Editing a nanobody against an Enterobacteriaceae phosphoribosyltransferase

The target is a phosphoribosyltransferase from Enterobacteriaceae, possibly just one domain of it. The site combines an exposed strand, hydrophobic patches on the neighbouring helices, and loops bearing basic residues.

Target sequence: MNFVSLENMISDIRGFIPELAIHDFDLIVGIPRSGMIPAYTIGLYLNIDVTDVSSFVKNVPLQRGISREKPTSLKLPQDAKKILLVDDSYTTGKSLANTIGKIPMELRNRIVYHRQRKS

Starting nanobody sequence: EVQLVESGGGLVQAGGFLRLSCELRGSTISDYGMAWFRQAPGKEREFVAGMLDDPYYAEFVKGRFTISRDNAKSTVYLQMSSLKPEDTAIYFCARSLPGLFSINADGMAYWGRGTQVTVSS

A model of the two together, with the target as the first chain:
């Protein structure tokens, strides 16, 4: 079950990447724990920095390798202008109000929320 | 081919009620984010309410509006109560890109033509 489900999720994400690529996201924020797998998968495909929602809210500086750092590189996650917030829909009880409510109100207009659908 | 058709707008007195409907033709609303935005004259289009499996409301709604959906009819509703003159606007229905939800208009893929709501004092 888990191995088949993960393979299906990665295949679905690969198929979705072209639609995501046109949005010019500059940060991906995953909702731990299960939302981090699709968040990192998308980030690897699009070459976009990834952080988690707690680190985003605390504005913890993004970590990347020294060879990838540029003068124009995003340093603080809350400086991002267009953010993909990635969640997993496998757990019950999650609500948009609770999920988007984790984000400071002034930043919510920058959020595009993605709930990774079950295949 | 994909068409969103809003209906149910009109003139109503302050404190009144309206129910807006948005029918999707040529596709499905299942597994898509659906949302209502509004635009008053001279203002930018603003988010009112949206829905994946569950609803999300703009702060100014404060419990006065309820969004719901009927996937079998490919229809989304906005039940509006306790209407105020500042609710006067064109109300637009929108569907997101697959698997996405946003309170920013730029996150929407398809738009209806809108339905006018006018609330008189």
């Amino acid at each position: 079950m888990n191995f088949v489900s993960l393979e299906n999720m990665i295949s679905d994400i690969r198929g979705f990447i072209p639609e995501l690529a046109i949005h010019d996201f500059d940060l991906i924020v995953g909702i731990p724990r299960s939302g981090m797998i699709p968040a990192y998968t998308i980030g690897l495909y699009l070459n976009i920095d990834v952080t988690d929602v707690s680190s985003f809210v605390k504005n913890v500086p993004l970590q990347r390798g020294i060879s990838r750092e540029k003068p124009t590189s995003l340093k603080l996650p809350q400086d991002a202008k267009k953010i993909l917030l990635v969640d997993d829909s496998y757990t019950t009880g999650k609500s948009l109000a609770n999920t988007i409510g984790k984000i400071p109100m002034e930043l919510r207009n920058r959020i595009v929320y993605h709930r990774q659908r079950k295949s | 081919e994909v068409q969103l058709v809003e209906s149910g707008g009109g003139l109503v007195q302050a404190g009144g009620f309206l129910r807006l409907s948005c029918e999707l033709r040529g596709s499905t609303i299942s597994d898509y984010g659906m949302a209502w935005f509004r635009q008053a004259p001279g203002k930018e289009r603003e988010f009112v309410a949206g829905m994946l499996d569950d609803p999300y409301y703009a702060e100014f709604v404060k419990g006065r509006f309820t969004i719901s959906r009927d996937n079998a009819k490919s229809t989304v509703y906005l039940q509006m109560s306790s209407l105020k003159p500042e609710d006067t606007a064109i109300y637009f229905c929108a569907r997101s890109l697959p698997g996405l939800f946003s309170i920013n208009a730029d996150g929407m893929a398809y738009w209806g033509r809108g339905t006018q709501v006018t609330v008189s004092s």

Numbering runs sequentially along each chain and follows no antibody scheme. Every verdict on binding here, like every structure, comes from computation rather than measurement.

At the start, the binder's CDR2 rests on target S95, L96, A97 and I100 through D54 and Y56, while its D53 forms a salt bridge with target R115. CDR3 follows the target strand from I111 to H114, with binder F101 paired backbone to backbone with target Y113. Each mutant is made from, and compared with, the best design so far, called the incumbent.

1. Swapped into the starting design, D to F at position 54, Y to I at 56 and N to A at 104 severely impair predicted binding. Binder D54 and N104 originally hydrogen-bond to the target backbone at L96 and N109, which their replacements' side chains cannot do. The mutant has no reliable placement, so that explanation is only an inference.

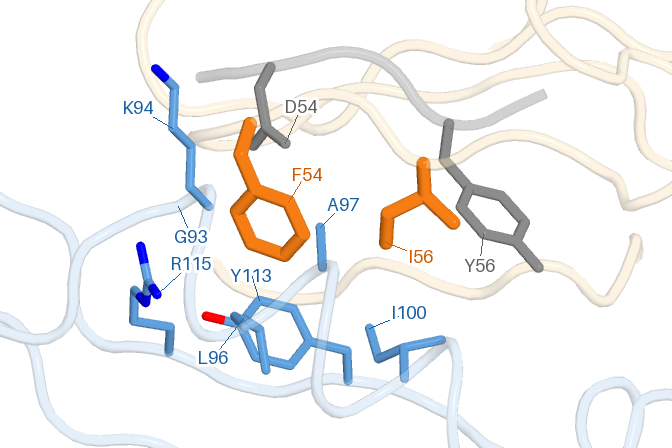
Binder D54 to F and Y56 to I near target L96, A97 and I100, with old side chains gray, new ones orange and target residues blue. Here and below, any dashes link polar atoms that lie close in one sampled model; the text goes by what most predictions agree on, which may be fewer bonds.

2. Next come S to D at position 30 and D to E at 54: predicted binding worsens greatly. Binder position 30 makes no lasting contact either way. E54 touches target G93 in place of the aspartate's contact with S95 and backbone hydrogen bond to L96. The charge at 54 is conserved, so length may matter there.

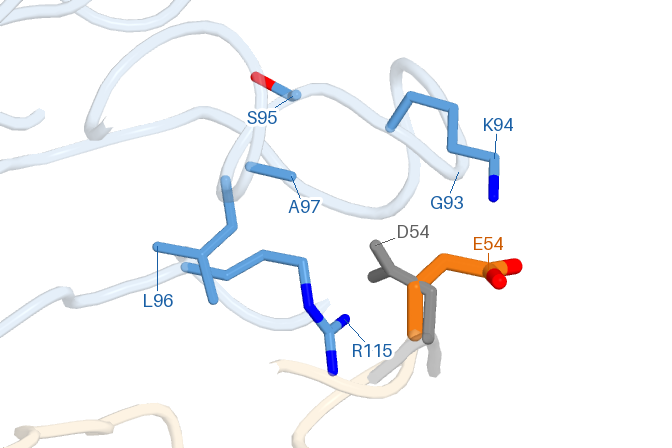
Binder D54 to E beside target G93, S95 and L96.

3. Against the incumbent, Y to H at position 56 and L to M at 97 are predicted to leave a far poorer binder. The methionine adds target F16 and E19 to its predecessor's H23 contact, but binder H56 and F101 both lose target I100, and binder D54 loses its hydrogen bond. The gains apparently cannot repay a looser hold on that helix.

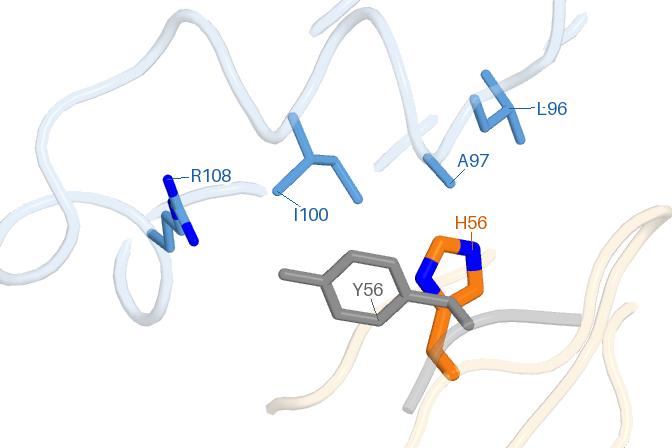
Binder Y56 to H beside target L96, A97 and I100.

4. There is reason to expect that Y to M at position 56, L to F at 100 and S to G at 102 make binding much weaker. The methionine loses target A97, and the phenylalanine trades target F16 and V112 for L20 and L84. Glycine gives up serine's hydrogen bond to the backbone of target I111. Any of these could contribute.

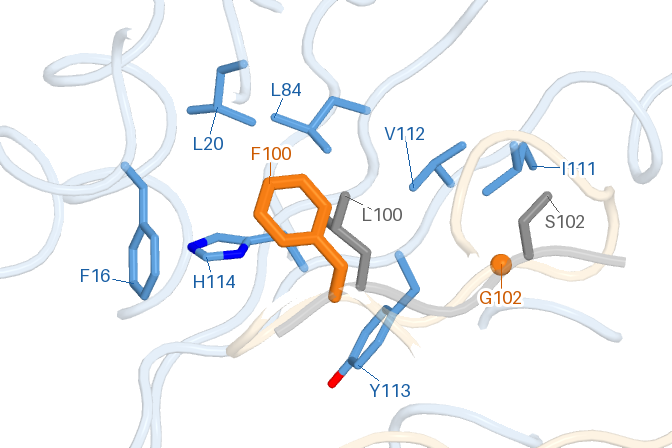
Binder L100 to F and S102 to G among target L20, L84, I111 and V112.

5. Introduced together, S to D at position 30 and Y to F at 56 boost predicted binding, and both are carried forward. Without its hydroxyl, the ring keeps target L96 and I100, leaves A97 and reaches G101 and R108. Binder D53 also gains hydrogen bonds to the target backbone at G93 and S95. A better-seated ring is plausible, since position 30 stays off the interface, but neither edit is tested alone.

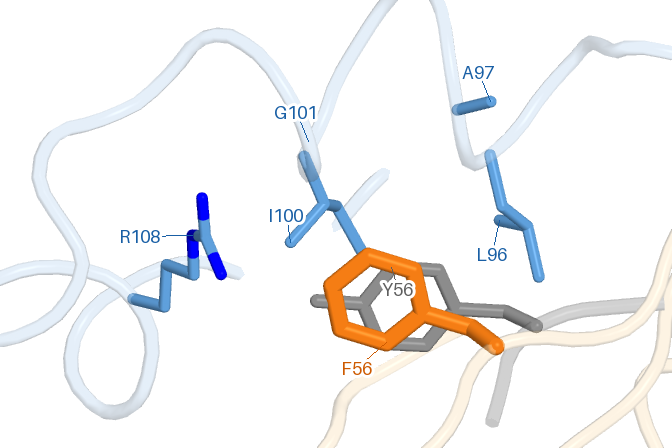
Binder Y56 to F beside target L96, I100, G101 and R108.

6. With D to S at position 53, D to V at 54 and L to H at 97, modelled binding falls sharply. The incumbent's aspartates hydrogen-bond along the target backbone between G93 and A97, and D53 pairs with target R115. Neither replacement holds a steady contact, and binder F56 loses much of its footing. Position 97 remains marginal, so the aspartates are the likelier cause.

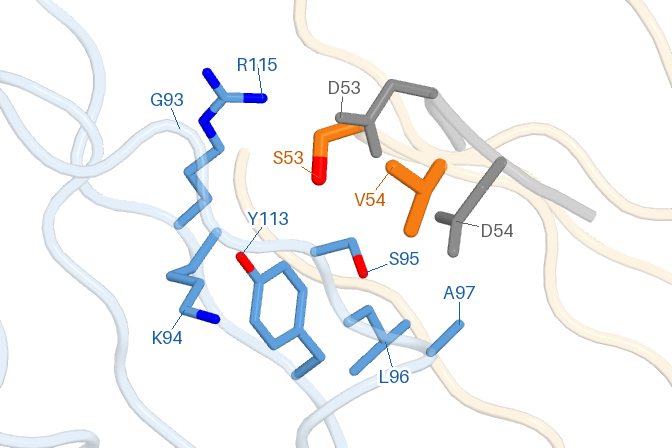
Binder D53 to S and D54 to V near target G93, S95, L96 and R115.

7. Changing D to E at position 31, D to S at 53 and P to E at 98 is predicted to give a much poorer binder. E98 gains a salt bridge to target R117, while binder E31 stays out of contact. S53 keeps only a hydrogen bond to target R115, and binder D54 slips from target G93 and K94. The new charge pair seems a poor substitute for the CDR2 network.

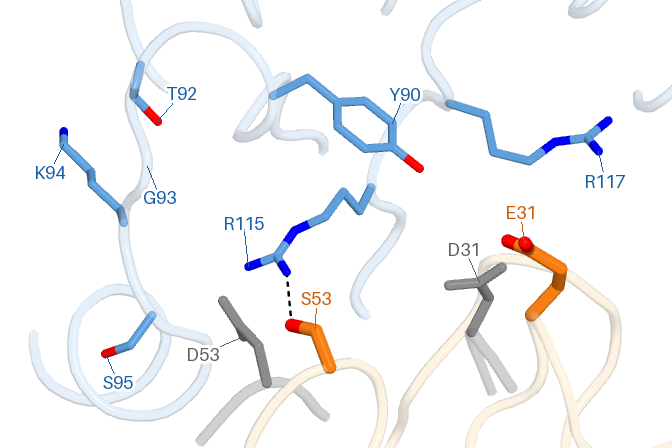
Binder D53 to S and D31 to E near target G93, S95, R115 and R117.

8. The expectation for D to R at position 31 and F to N at 56 is much weaker binding. No dependable bound structure emerges. Small, polar asparagine probably cannot cover target L96 and I100 as phenylalanine does, and arginine may be unwelcome near the target's basic residues.

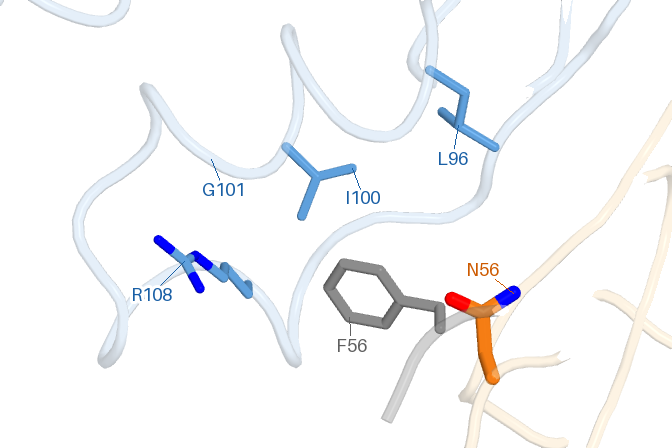
Binder F56 to N beside target L96, I100, G101 and R108.

9. Placed in the incumbent, D to N at position 53, D to L at 54 and F to W at 101 badly impair computed binding. The mutant's position on the target is uncertain. Chemically, asparagine forfeits the salt bridge to target R115, leucine's side chain cannot hydrogen-bond, and tryptophan may crowd target L96, I100 and Y113.

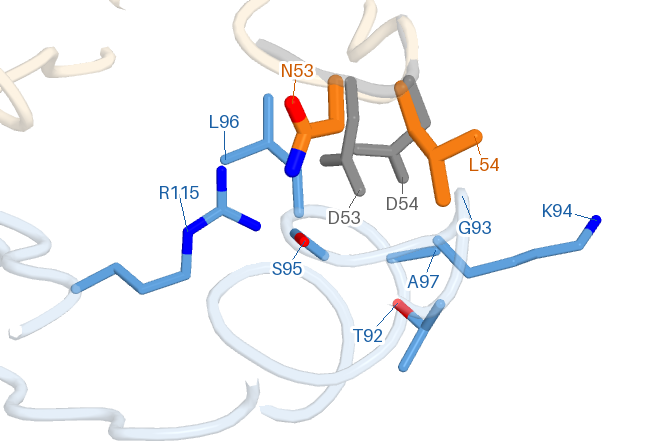
Binder D54 to L and D53 to N, overlaid on the incumbent's pose, near target G93, S95, L96 and R115.

10. For L to T at position 97 and L to A at 100, predicted binding worsens. Threonine meets target E19, but alanine only grazes target Y113 and H114, where leucine lies against F16, V112 and H114. New salt bridges to target R115 and K118 apparently fail to offset the lost hydrophobic contact.

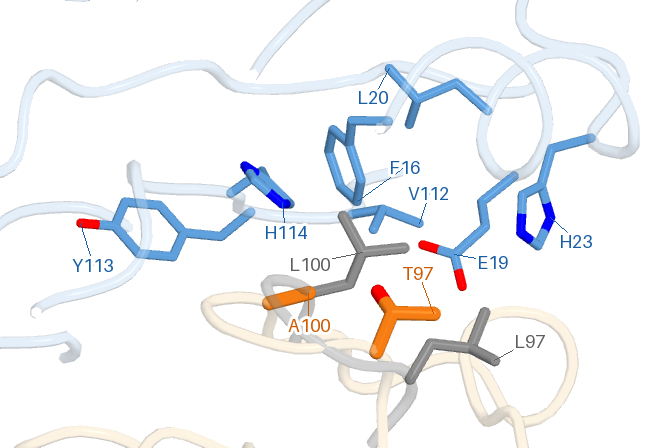
Binder L100 to A and L97 to T among target F16, E19, V112 and H114.

11. Against the incumbent, L to P at position 97 is predicted to make a better binder, and the edit is kept. Leucine only brushes target H23, and proline only brushes target E19, so the contacts do not explain the gain. An effect on the shape of CDR3 is possible.

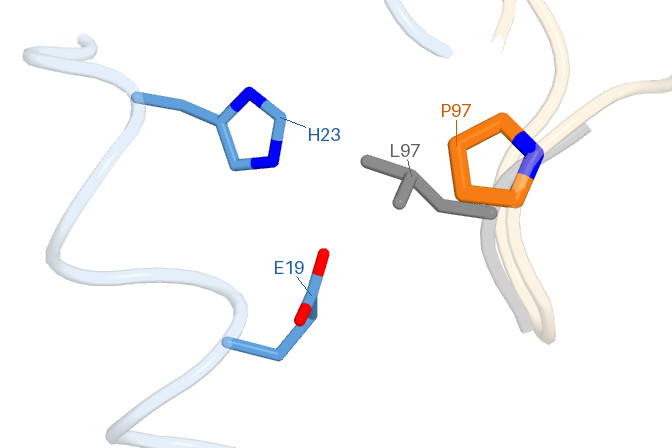
Binder L97 to P near target E19 and H23.

12. There is reason to expect that P to G at position 97, G to L at 99 and D to E at 106 strengthen binding, and this mutant becomes the incumbent. Binder L99 retains the backbone hydrogen bond to target H114, lies against H114 and R117, and adds backbone pairing with R115. Binder D31 gains a salt bridge to target R115 too. Positions 97 and 106 make little or no contact, which suggests a role for the leucine without isolating it.

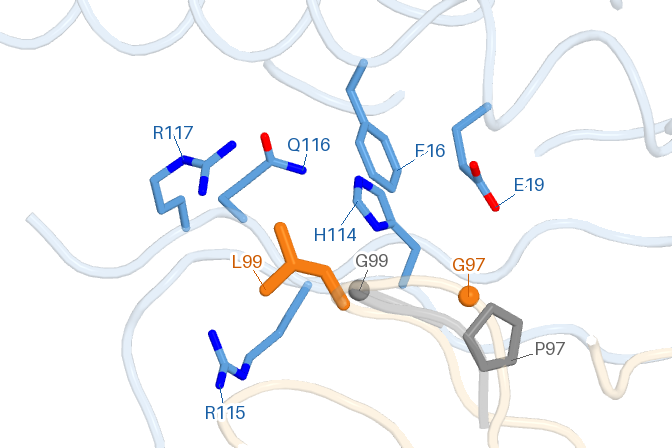
Binder G99 to L and P97 to G near target E19, H114, R115 and R117.

13. Swapped in together, D to G at position 54, S to F at 102 and I to M at 103 greatly reduce predicted binding. The first two edits remove hydrogen bonds to the target backbone at S95 to A97 and at I111. Methionine meets target I100 instead of R108 and N109. The binder shifts on the target, perhaps because anchors go from both loops.

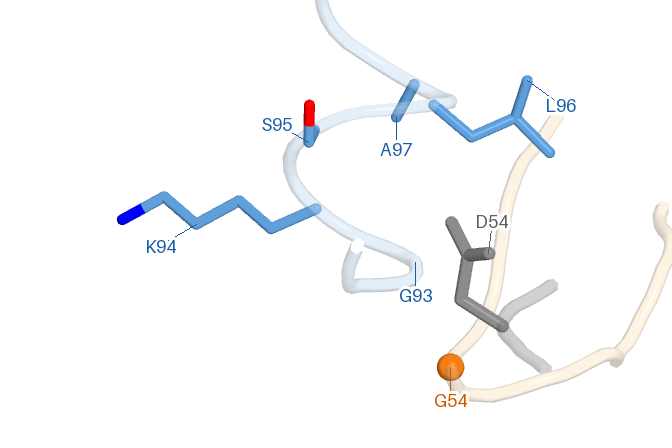
Binder D54 to G beside target G93 through A97.

14. Under D to E at position 31, L to H at 99 and L to V at 100, modelled binding drops steeply. Glutamate does not retain the salt bridge to target R115. Histidine keeps the backbone pairing and picks up target F16 but loses H114, while valine no longer reaches target F16. Several small mismatches may be adding up.

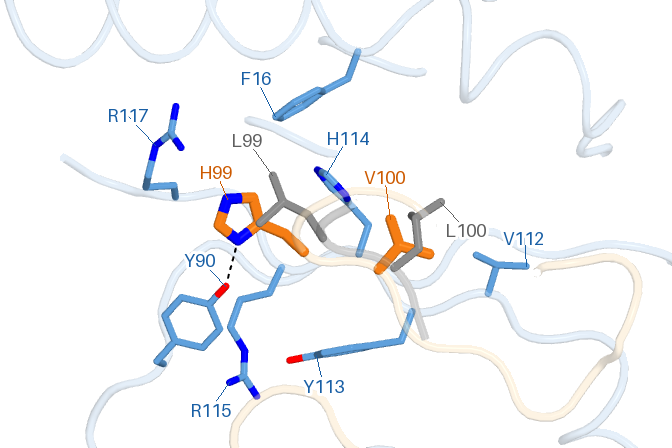
Binder L99 to H and L100 to V among target F16, V112, H114 and R117.

15. Compared with the incumbent, G to S at position 97 is predicted to leave binding about unchanged, so glycine stays. Serine adds a hydrogen bond to target E19, but binder P98 loses its contact there, and binder N104 stops resting against target N109. These may cancel, or a hydrogen bond at the rim may be worth little.

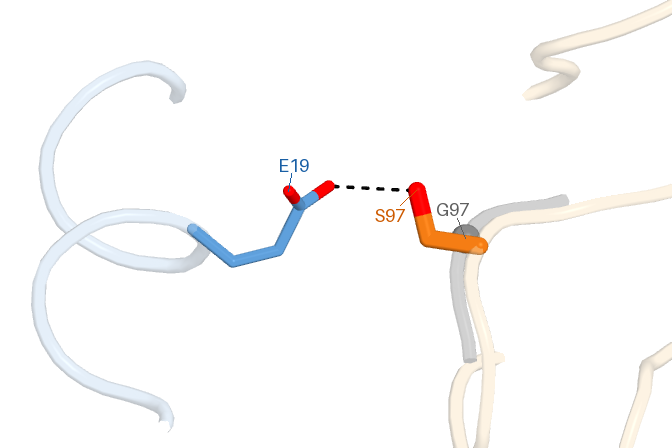
Binder G97 to S beside target E19.

16. One can expect L to Q at position 52 and F to M at 56 to make binding far weaker. In the incumbent, the leucine touches target Y113 and the ring spans target L96, I100, G101 and R108. The mutant cannot be placed with confidence, but a polar amide and a flexible chain plausibly suit this largely nonpolar surface less well.

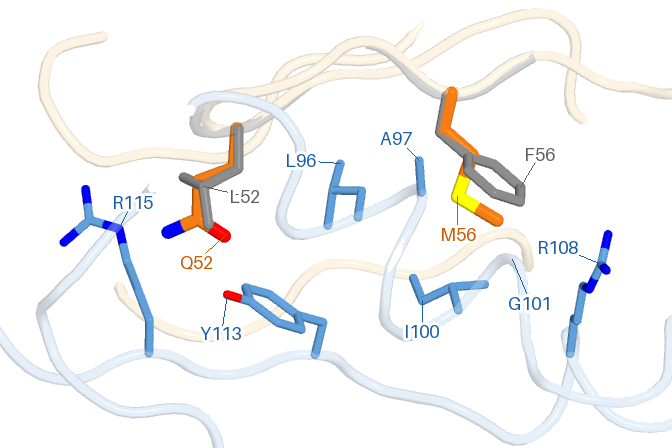
Binder F56 to M and L52 to Q, overlaid on the incumbent's pose, near target L96, I100 and Y113.

17. Put into the incumbent, D to A at position 53 and L to N at 99 severely impair predicted binding. There is no trustworthy complex to inspect. Alanine cannot keep the aspartate's salt bridges to target R115 and K118, and asparagine offers less nonpolar surface to target H114 and R117, so either could be responsible.

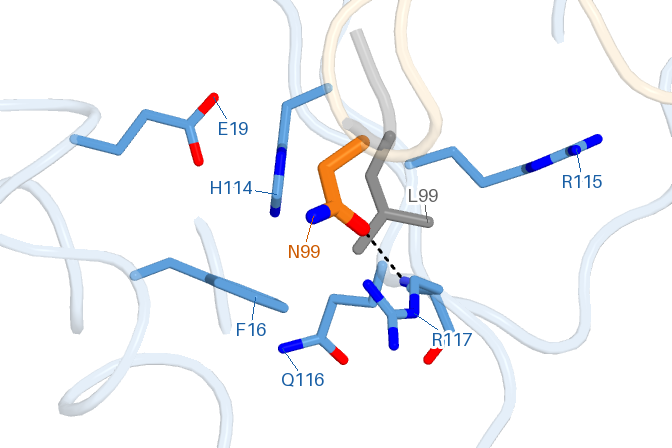
Binder L99 to N near target H114, R115 and R117.

18. With D to Y at position 54 alone, predicted binding worsens. Tyrosine still touches target G93, K94 and A97, but the hydrogen bonds to the backbone of S95, L96 and A97 disappear, and binder F56 loses target G101 and R108. Aspartate probably caps the start of this target helix, where free backbone NH groups suit a short carboxylate.

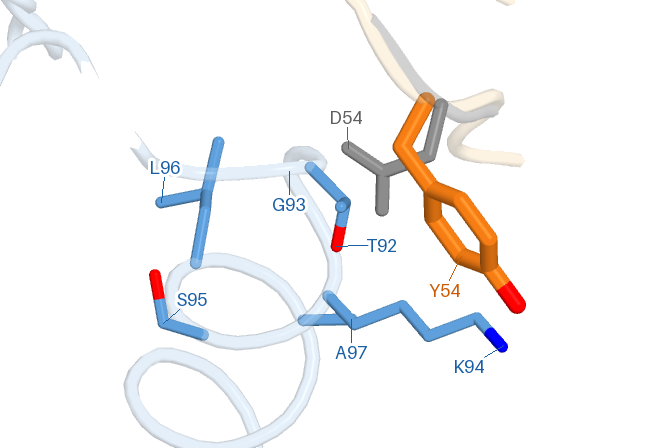
Binder D54 to Y beside target G93, K94, S95, L96 and A97.

The best design is mutant 12, predicted to bind far better than the start, with a confidently modelled interface. It differs from the starting nanobody by D30, F56, G97, L99 and E106.

Final sequence: EVQLVESGGGLVQAGGFLRLSCELRGSTIDDYGMAWFRQAPGKEREFVAGMLDDPFYAEFVKGRFTISRDNAKSTVYLQMSSLKPEDTAIYFCARSGPLLFSINAEGMAYWGRGTQVTVSS

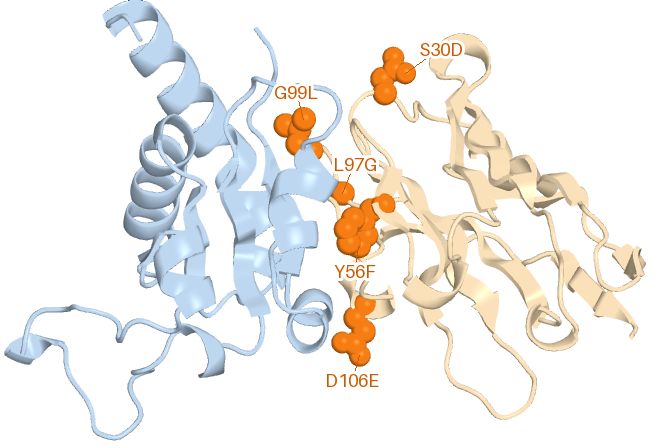
The final complex, with the target pale blue, the binder pale orange and side chains that differ from the start as orange spheres.

In CDR2, the predictions favor aspartates at binder positions 53 and 54, the first facing target R115 and K118 and the second holding the target backbone from S95 to A97. Beside them they favor leucine at 52 against target Y113, and phenylalanine at 56 over target L96 and I100. Binder D31 in CDR1 supplies a further acidic partner for target R115.

In CDR3, they favor leucines at binder positions 99 and 100 and phenylalanine at 101, combining hydrophobic cover with backbone pairing along the target strand. Binder S102 and N104 add hydrogen bonds to the target backbone. Position 97 is peripheral and accommodates proline, glycine or serine.

The changes to avoid, on these predictions, are replacing either CDR2 aspartate, putting a polar or nonaromatic residue at 56, and shrinking the leucine at 100. New contacts elsewhere do not rescue such mutants here. Only positions 54 and 97 are tested by single edits, so the other preferences remain inferences from combined edits and modelled contacts.